# Recognition of an antirepressor domain by a helical minibinder

A surface that mixes acidic, basic and nonpolar groups poses a delicate problem: a partner must cover the nonpolar patches without stranding the neighboring charges away from water. Such a site was presented to an 89-residue minibinder by the target, an antirepressor protein C-terminal domain-containing protein. All structures and changes in binding came from computation, not experiment.

Target sequence: MTTMARILQRPELPAHLTELAGDYPVSEAARLLSLDPAINIGRDQLFEAMADEDWITRGRDQRWHAYPESVTLGYLALRPGGEYETPYGVTKERPQIIHLTAAGIGEMHYRLGGSQQLALT

Starting binder sequence: DFDFREAYRLAERLREIIARAEGLDLSEEDQEIVFLARKLLIVLKGDAKRALRLGGRISEEEREALREVYEISKEMAAKAVAIVERAEQ

Folding the sequences together gives this model.
Amino acid sequence: MTTMARILQRPELPAHLTELAGDYPVSEAARLLSLDPAINIGRDQLFEAMADEDWITRGRDQRWHAYPESVTLGYLALRPGGEYETPYGVTKERPQIIHLTAAGIGEMHYRLGGSQQLALT
Amino acid sequence: DFDFREAYRLAERLREIIARAEGLDLSEEDQEIVFLARKLLIVLKGDAKRALRLGGRISEEEREALREVYEISKEMAAKAVAIVERAEQ
Repeated sequence: MTTMARILQRPELPAHLTELAGDYPVSEAARLLSLDPAINIGRDQLFEAMADEDWITRGRDQRWHAYPESVTLGYLALRPGGEYETPYGVTKERPQIIHLTAAGIGEMHYRLGGSQQLALT
Repeated sequence: DFDFREAYRLAERLREIIARAEGLDLSEEDQEIVFLARKLLIVLKGDAKRALRLGGRISEEEREALREVYEISKEMAAKAVAIVERAEQ
């Protein structure tokens, strides 16, 4: 087992989080986290929590940007923002959208002090 | 007994070192070291903050893992400082 894999071992997650797959918008991740009665977090609060954990940072453009390390650690995924055409006919791409992976939601649950006993029911 | 406050302070030092590295013209090898340092920062800070929030009431396995990441992070911090100081000269 690699050193990073040993460090990332976590207590068993509650059942509602162990069935997750893929990645989720921040608002949906906040809702899923808040299913745990120990956690009451909205979308904006989850952005701030991720920034406090150094997963993301506020850019000069006043937008949230994910650190590449958060993606490499498997906590975040970047989804395409979509394309649009300028008035001059040039196709441009909107900024990427930050999503939390299933692993990122589980990690944030761990860091926010989520209930560990739900797995026993 | 492991000092979780010291672990948190080390994470904050890593953050400061990495911030100084931003904008420097680093070699590919040095960039890789800084990238690893940020990965360690994220893990160390999260674990240390949680341990402090819980008043140290974490499992023996969690305590051992945190101690291991802390020791690796100390070594990485020293490497990152050397890189940044060389590049700033």

The binder met the target mainly through its second helix, with support from the first and third. Each design was made from, and compared with, the best sequence up to that point, called the incumbent.

1. The replacement R38I, in the binder's second helix, removed an arginine that lay against target Y67 and E69 and formed a salt bridge with the latter. In simulations of the complex, the variant was predicted to bind less favorably than the incumbent and was set aside. No reliable geometry for the complex emerged. A short, β-branched side chain may have been unable to reach the surface that arginine covered.

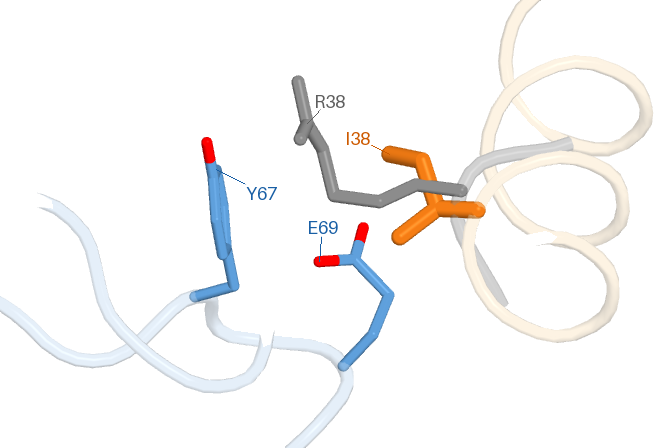
R38I beside target Y67 and E69, with the old side chain in gray, the new one in orange and target residues in blue. The close-ups each come from a single predicted structure, whose polar contacts are dashed; only those that persist from model to model count as bonds in the text.

2. A19M lengthened a first-helix residue that had no persistent contact with the target. The replacement was predicted to leave binding about as it was, and was not kept. Methionine found no lasting partner either, which suggested that the added nonpolar surface lay outside the interface.

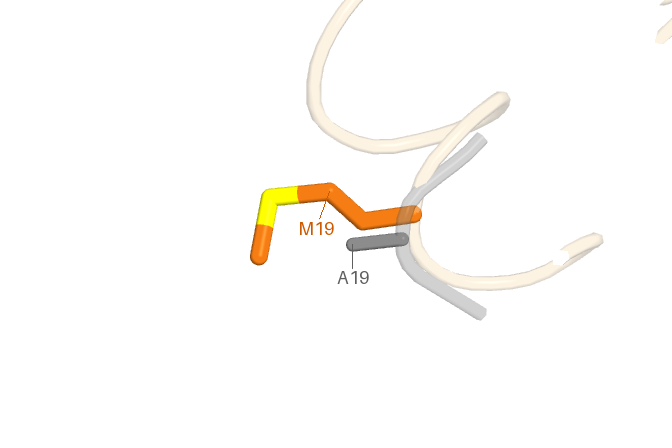
A19M, with no target residue near enough to be drawn.

3. E68T, in the third helix, removed a glutamate that paired with target R6. The computed affinity was essentially conserved, and the incumbent stood. Threonine rested against target I7, while binder I72 lost its contact with target T3. Either the new packing offset the losses, or the salt bridge had contributed little, as is common for ion pairs exposed to water.

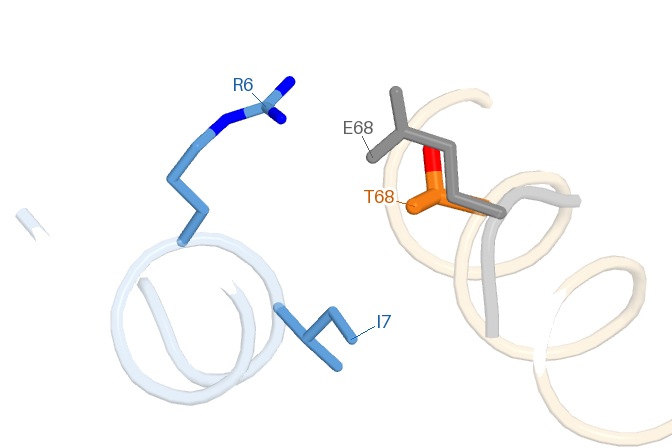
E68T with target R6 and I7.

4. G46E introduced a charged side chain into the second helix, where glycine had only grazed target E53 and R111. The modelled variant bound far less favorably than the incumbent and was discarded. It could not be placed on the target with confidence. Glycine probably allowed a close approach that left little room for glutamate, whose charge may also have been repelled by target E53.

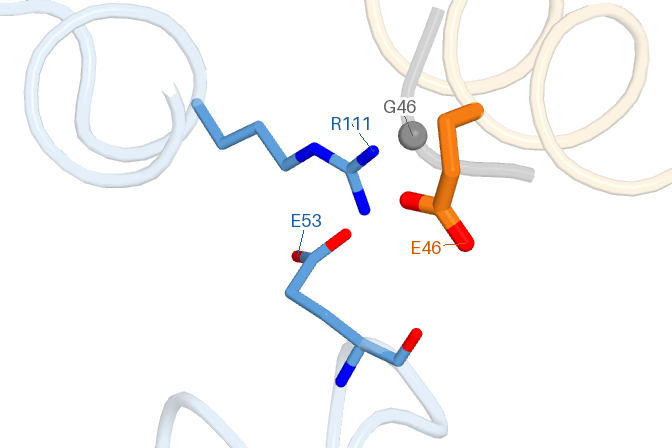
G46E with target E53 and R111.

5. V43D exchanged a valine that leaned on target I7 for an acid of similar size. This change in the binder was predicted to weaken binding, and valine stayed. No dependable structure of the complex was obtained. The likely cost was that of withdrawing a carboxylate from water into nonpolar surroundings, perhaps compounded by aspartate's low helix propensity.

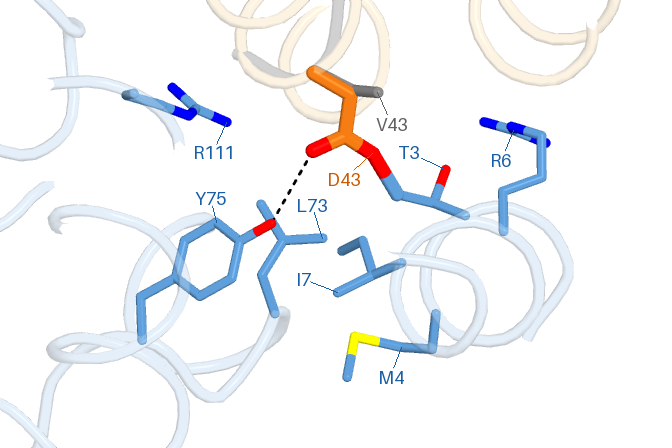
V43D amid target T3, M4, R6, I7, L73, Y75 and R111.

6. F2L and K39Q were made together. Binder F2 lay in a loop with no lasting target contact, whereas K39, in the second helix, rested on target E69 and L73. The pair improved the predicted affinity, and this design became the incumbent. Q39 kept the same neighbors, and L2 remained unengaged. The contacts therefore did not explain the gain, and neither replacement could be credited alone.

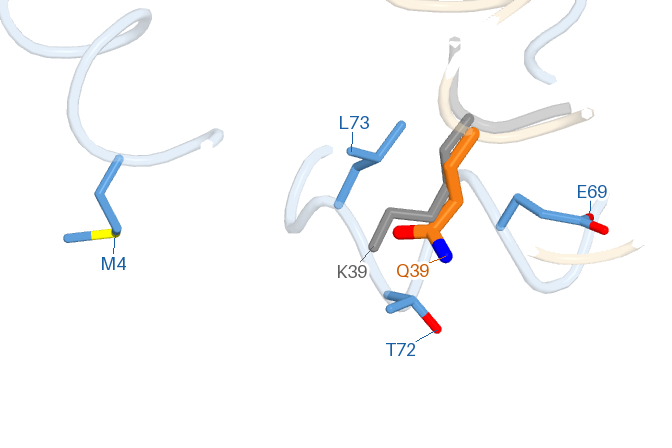
K39Q with target M4, E69, T72 and L73.

7. F35I replaced a second-helix aromatic ring that covered target P68, E69 and T72. In the modelled complex, the variant bound far less favorably than the incumbent and was dropped. Isoleucine merely brushed target E69, although binder R53 gained a hydrogen bond to the backbone of target L112. Hydrophobicity alone was apparently insufficient here: the branched chain lost the ring's packing and offered no polar interaction in its place.

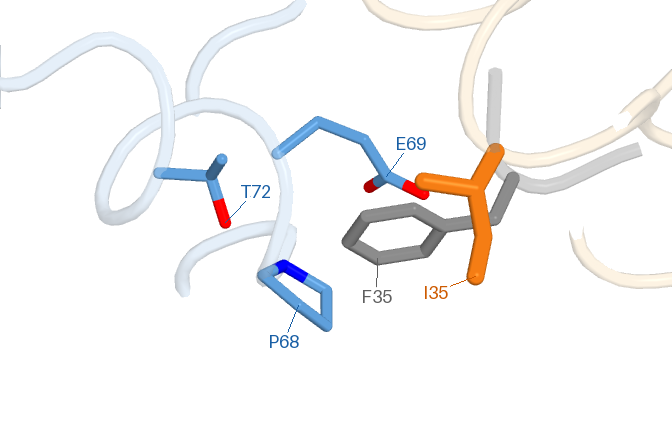
F35I with target P68, E69 and T72.

8. E61R reversed the charge of a third-helix residue that had no regular partner on the target. The replacement strengthened predicted binding and was carried forward. Arginine lay along target Q9 and formed a hydrogen bond to the backbone of target R10. Its length and its donor groups probably let it engage a loop that glutamate could not, extending the interface at its edge.

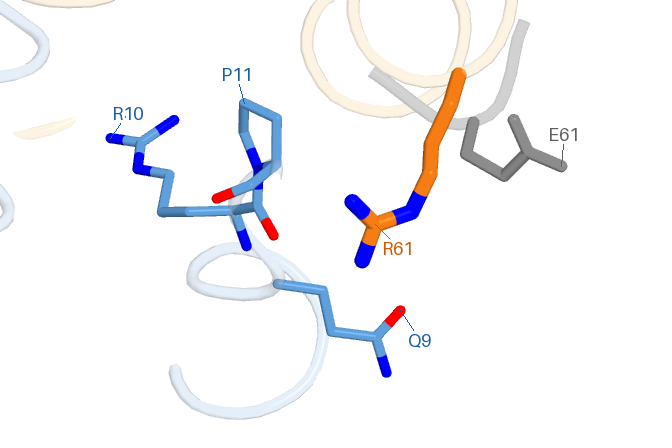
E61R with target Q9, R10 and P11.

9. R50K altered a second-helix arginine that packed against target Y110 and hydrogen-bonded to both its backbone and its side chain. The computed affinity was severely compromised, and arginine was retained. Lysine still touched the tyrosine but made neither hydrogen bond. Since the charge was unchanged, the loss pointed to the guanidinium group, whose spread of donors a single ammonium group cannot reproduce.

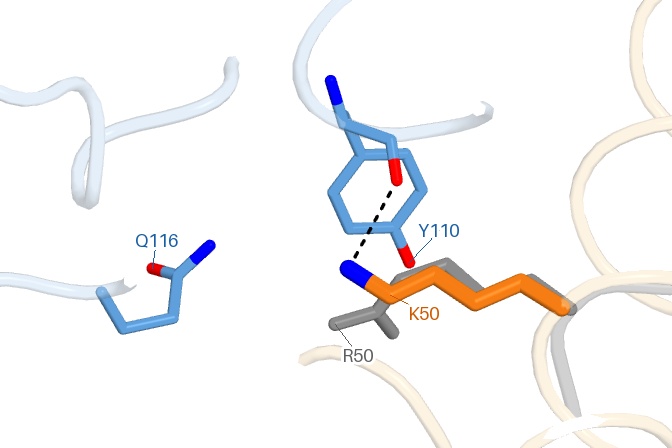
R50K with target Y110 and Q116.

10. E62N changed a third-helix glutamate that also packed against target Y110 and hydrogen-bonded to it. The variant was modelled as binding less favorably than the incumbent and was not adopted. Asparagine kept the packing but bonded to target E12 instead. Binder S59 also bonded to that glutamate, and binder R61 reached target P11. These additions apparently did not repay the loss of the carboxylate and its bond to the tyrosine.

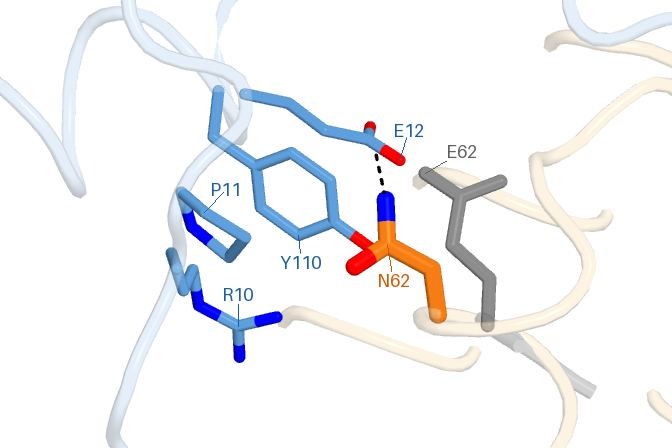
E62N with target R10, P11, E12 and Y110.

11. R38F put an aromatic ring in place of the arginine that lay on target Y67 and formed an ion pair with target E69. The replacement was predicted to strengthen binding, and the design became the incumbent. Phenylalanine contacted target D54, Y67 and E69. Nearby, binder R15 gained a hydrogen bond to target Y67, and binder I42 settled against target E69 and S70. Taken with R38I, this suggested that reach and a broad, flat face mattered more here than charge.

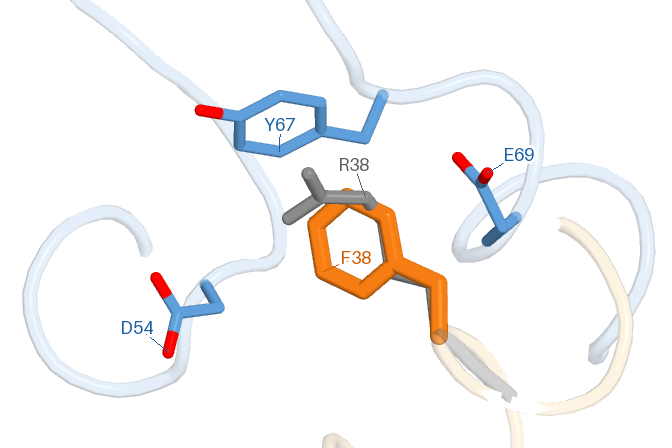
R38F with target D54, Y67 and E69.

12. F35S substituted a small hydroxyl-bearing residue for the ring spanning target P68, E69 and T72. The predicted affinity was roughly conserved, so the incumbent remained. Serine touched target E69 and hydrogen-bonded to it, while binder I42 lost contact with target S70. The polar bond may have compensated for lost packing in a way isoleucine could not, although F35I had been tried before F38 was present.

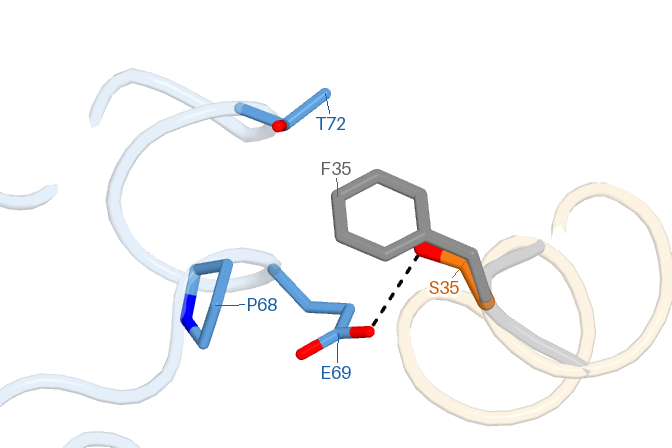
F35S with target P68, E69 and T72.

13. G46D and E62Q were combined, changing the glycine that skimmed target E53 and R111 and the glutamate that bonded to and lay against target Y110. The variant was computed to bind far less favorably than the incumbent and was rejected. Its position on the target was too uncertain for contacts to be assigned. The earlier G46E result cast suspicion on the aspartate, but E62N had also been unfavorable, and the effects could not be separated.

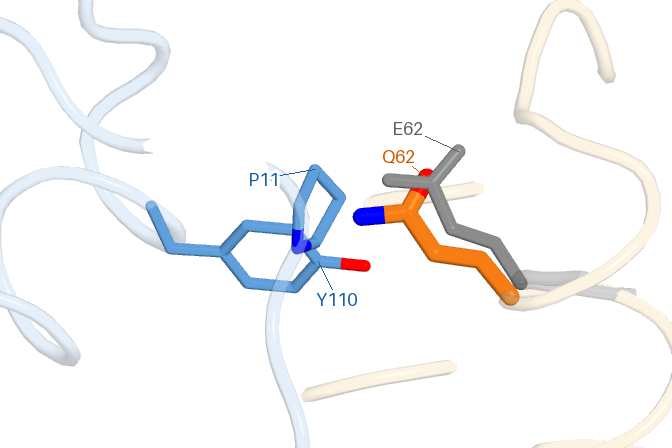
E62Q with target P11 and Y110, the variant superimposed on the earlier design's pose.

14. F35I was paired with L54E. Binder F35 still covered target P68, E69 and T72, while L54 made no sustained contact. Together the replacements weakened computed binding, and neither was kept. I35 again only brushed target E69, and binder E54 found no partner. Binder I42 parted from target D54 and S70, and binder R50 lost its bond to the side chain of target Y110. The result agreed with that of F35I alone, though a contribution from L54E could not be excluded.

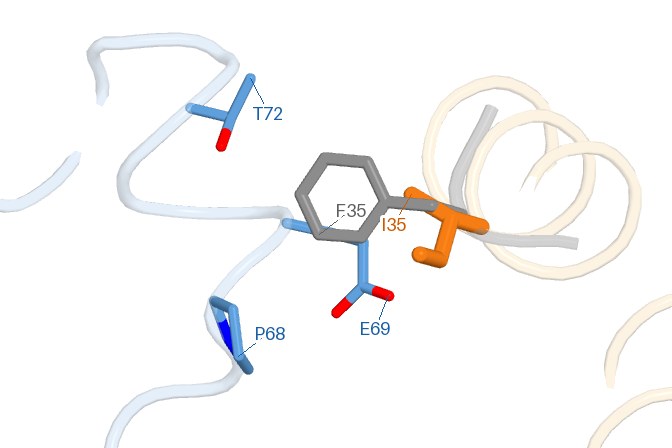
F35I, in the design also carrying L54E, with target P68, E69 and T72.

15. R50W installed an indole in place of the guanidinium group that held target Y110. The modelled affinity fell sharply, and the incumbent stood. Tryptophan spread over target L8, R10, P11, Y110 and Q116, but the hydrogen bonds from this position vanished and the binder shifted. Among other rearrangements, binder K49 gained a bond to the backbone of target R111, while binder R15 lost its bond to target Y67. Broader contact seemed a poor substitute for directional bonds.

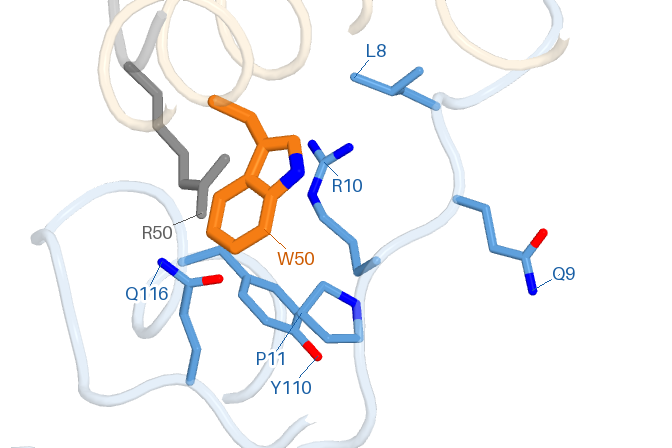
R50W with target L8, Q9, R10, P11, Y110 and Q116.

16. E68D shortened, by one methylene group, the binder's salt-bridge partner for target R6. In the modelled complex, the variant bound about as favorably as the incumbent and was not carried forward. Aspartate preserved the bridge, although binder R61 lost a hydrogen bond that it had by then formed with the backbone of target Q9. Like E68T, this suggested a tolerant position.

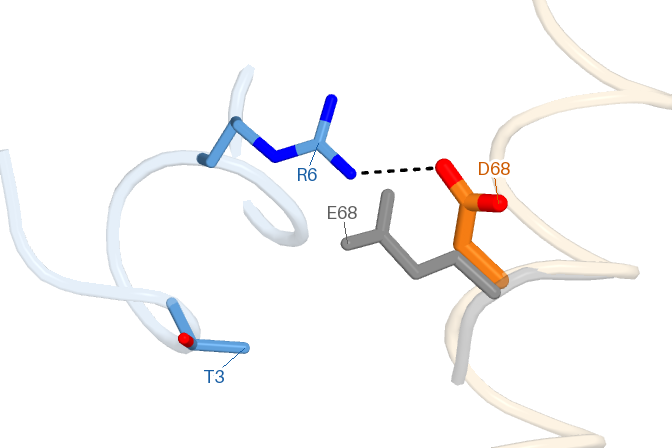
E68D with target T3 and R6.

17. R50E reversed the charge of the binder arginine that bonded to target Y110. The replacement was predicted to weaken binding greatly and was discarded. Glutamate lay against target L8 and Y110 without hydrogen-bonding to them. The binder moved, bringing its D47 and E62 onto target L8, while its R53 and R61 lost their bonds to the target backbone. As with lysine and tryptophan, the probable cause was the loss of arginine's particular donor geometry.

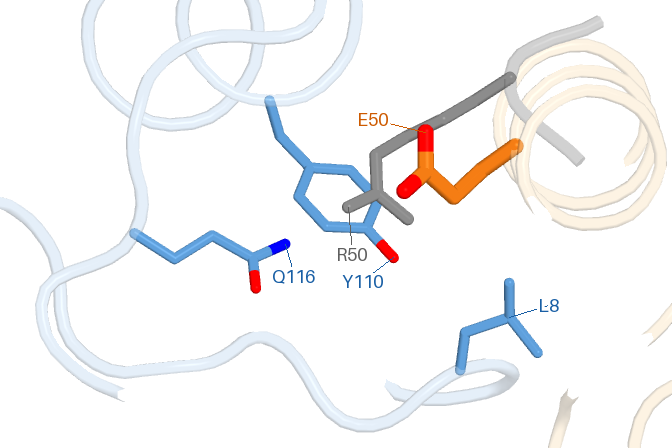
R50E with target L8, Y110 and Q116.

18. I42V and E68D each removed one carbon. Binder I42 nestled among target D54, E69, S70, L73 and Y75, with a backbone hydrogen bond to target R111, and binder E68 paired with target R6. The computed affinity was compromised, and the incumbent was retained. The backbone bond and salt bridge survived, but valine packed only against target L73, and binder R61 again lost its bond to target Q9. Because E68D alone had been about neutral, the reduced packing at position 42 was the likely cause.

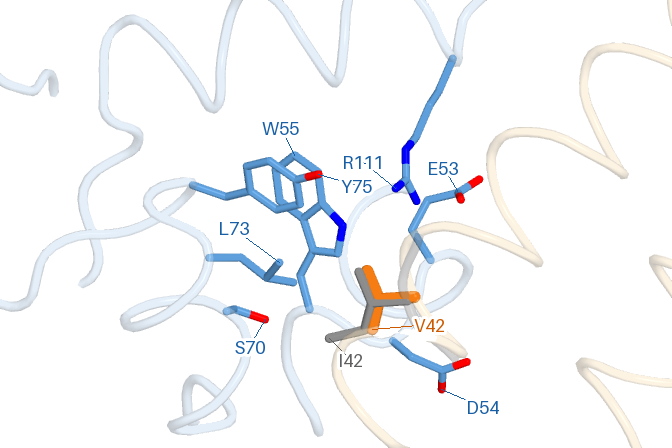
I42V with target E53, D54, W55, S70, L73, Y75 and R111.

The best sequence overall was design 11, which carried F2L, R38F, K39Q and E61R. It was predicted to bind far more favorably than the starting binder, and its interface was modelled with confidence.

Final binder sequence: DLDFREAYRLAERLREIIARAEGLDLSEEDQEIVFLAFQLLIVLKGDAKRALRLGGRISEREREALREVYEISKEMAAKAVAIVERAEQ

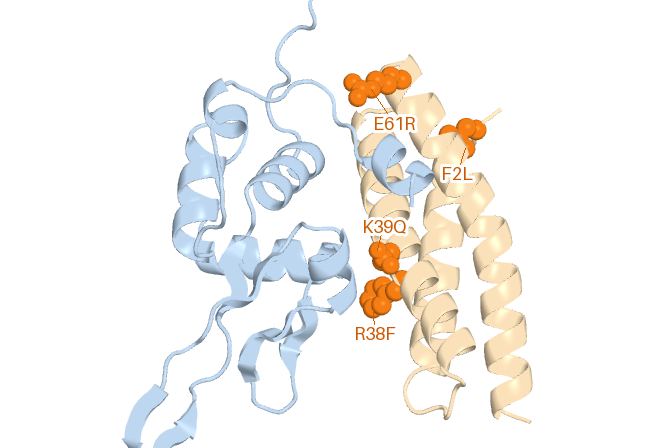
The final complex, with the target in pale blue, the binder in pale orange and side chains that differ from the start as orange spheres.

The predictions favored a binder whose second helix fitted closely against the target. This meant isoleucine at binder position 42 to fill the space around target L73, nonpolar valine at 43, which in the final complex met target M4 and L8, and glycine at 46, although only acids were tried in its place. At 38, phenylalanine against target Y67 was preferred to arginine, and arginine to isoleucine. Position 35 accepted either a ring that covered the target helix or a serine that bonded to target E69.

Among polar contacts, the predictions favored hydrogen bonds to target Y110, from arginine at binder position 50 above all and also from glutamate at 62. Arginine at 61 added a hold on the backbone of the neighboring target loop. Glutamine at 39 was supported only in company with leucine at 2, while positions 19 and 68 were indifferent to the replacements tried.

The changes to avoid, by the same predictions, were acids at binder positions 43 and 46, isoleucine at 35 or 38, a shorter chain at 42, asparagine at 62, and every tested substitute for R50. At this site, shape and hydrogen-bond geometry appeared to count for more than matching a residue's charge or hydrophobicity.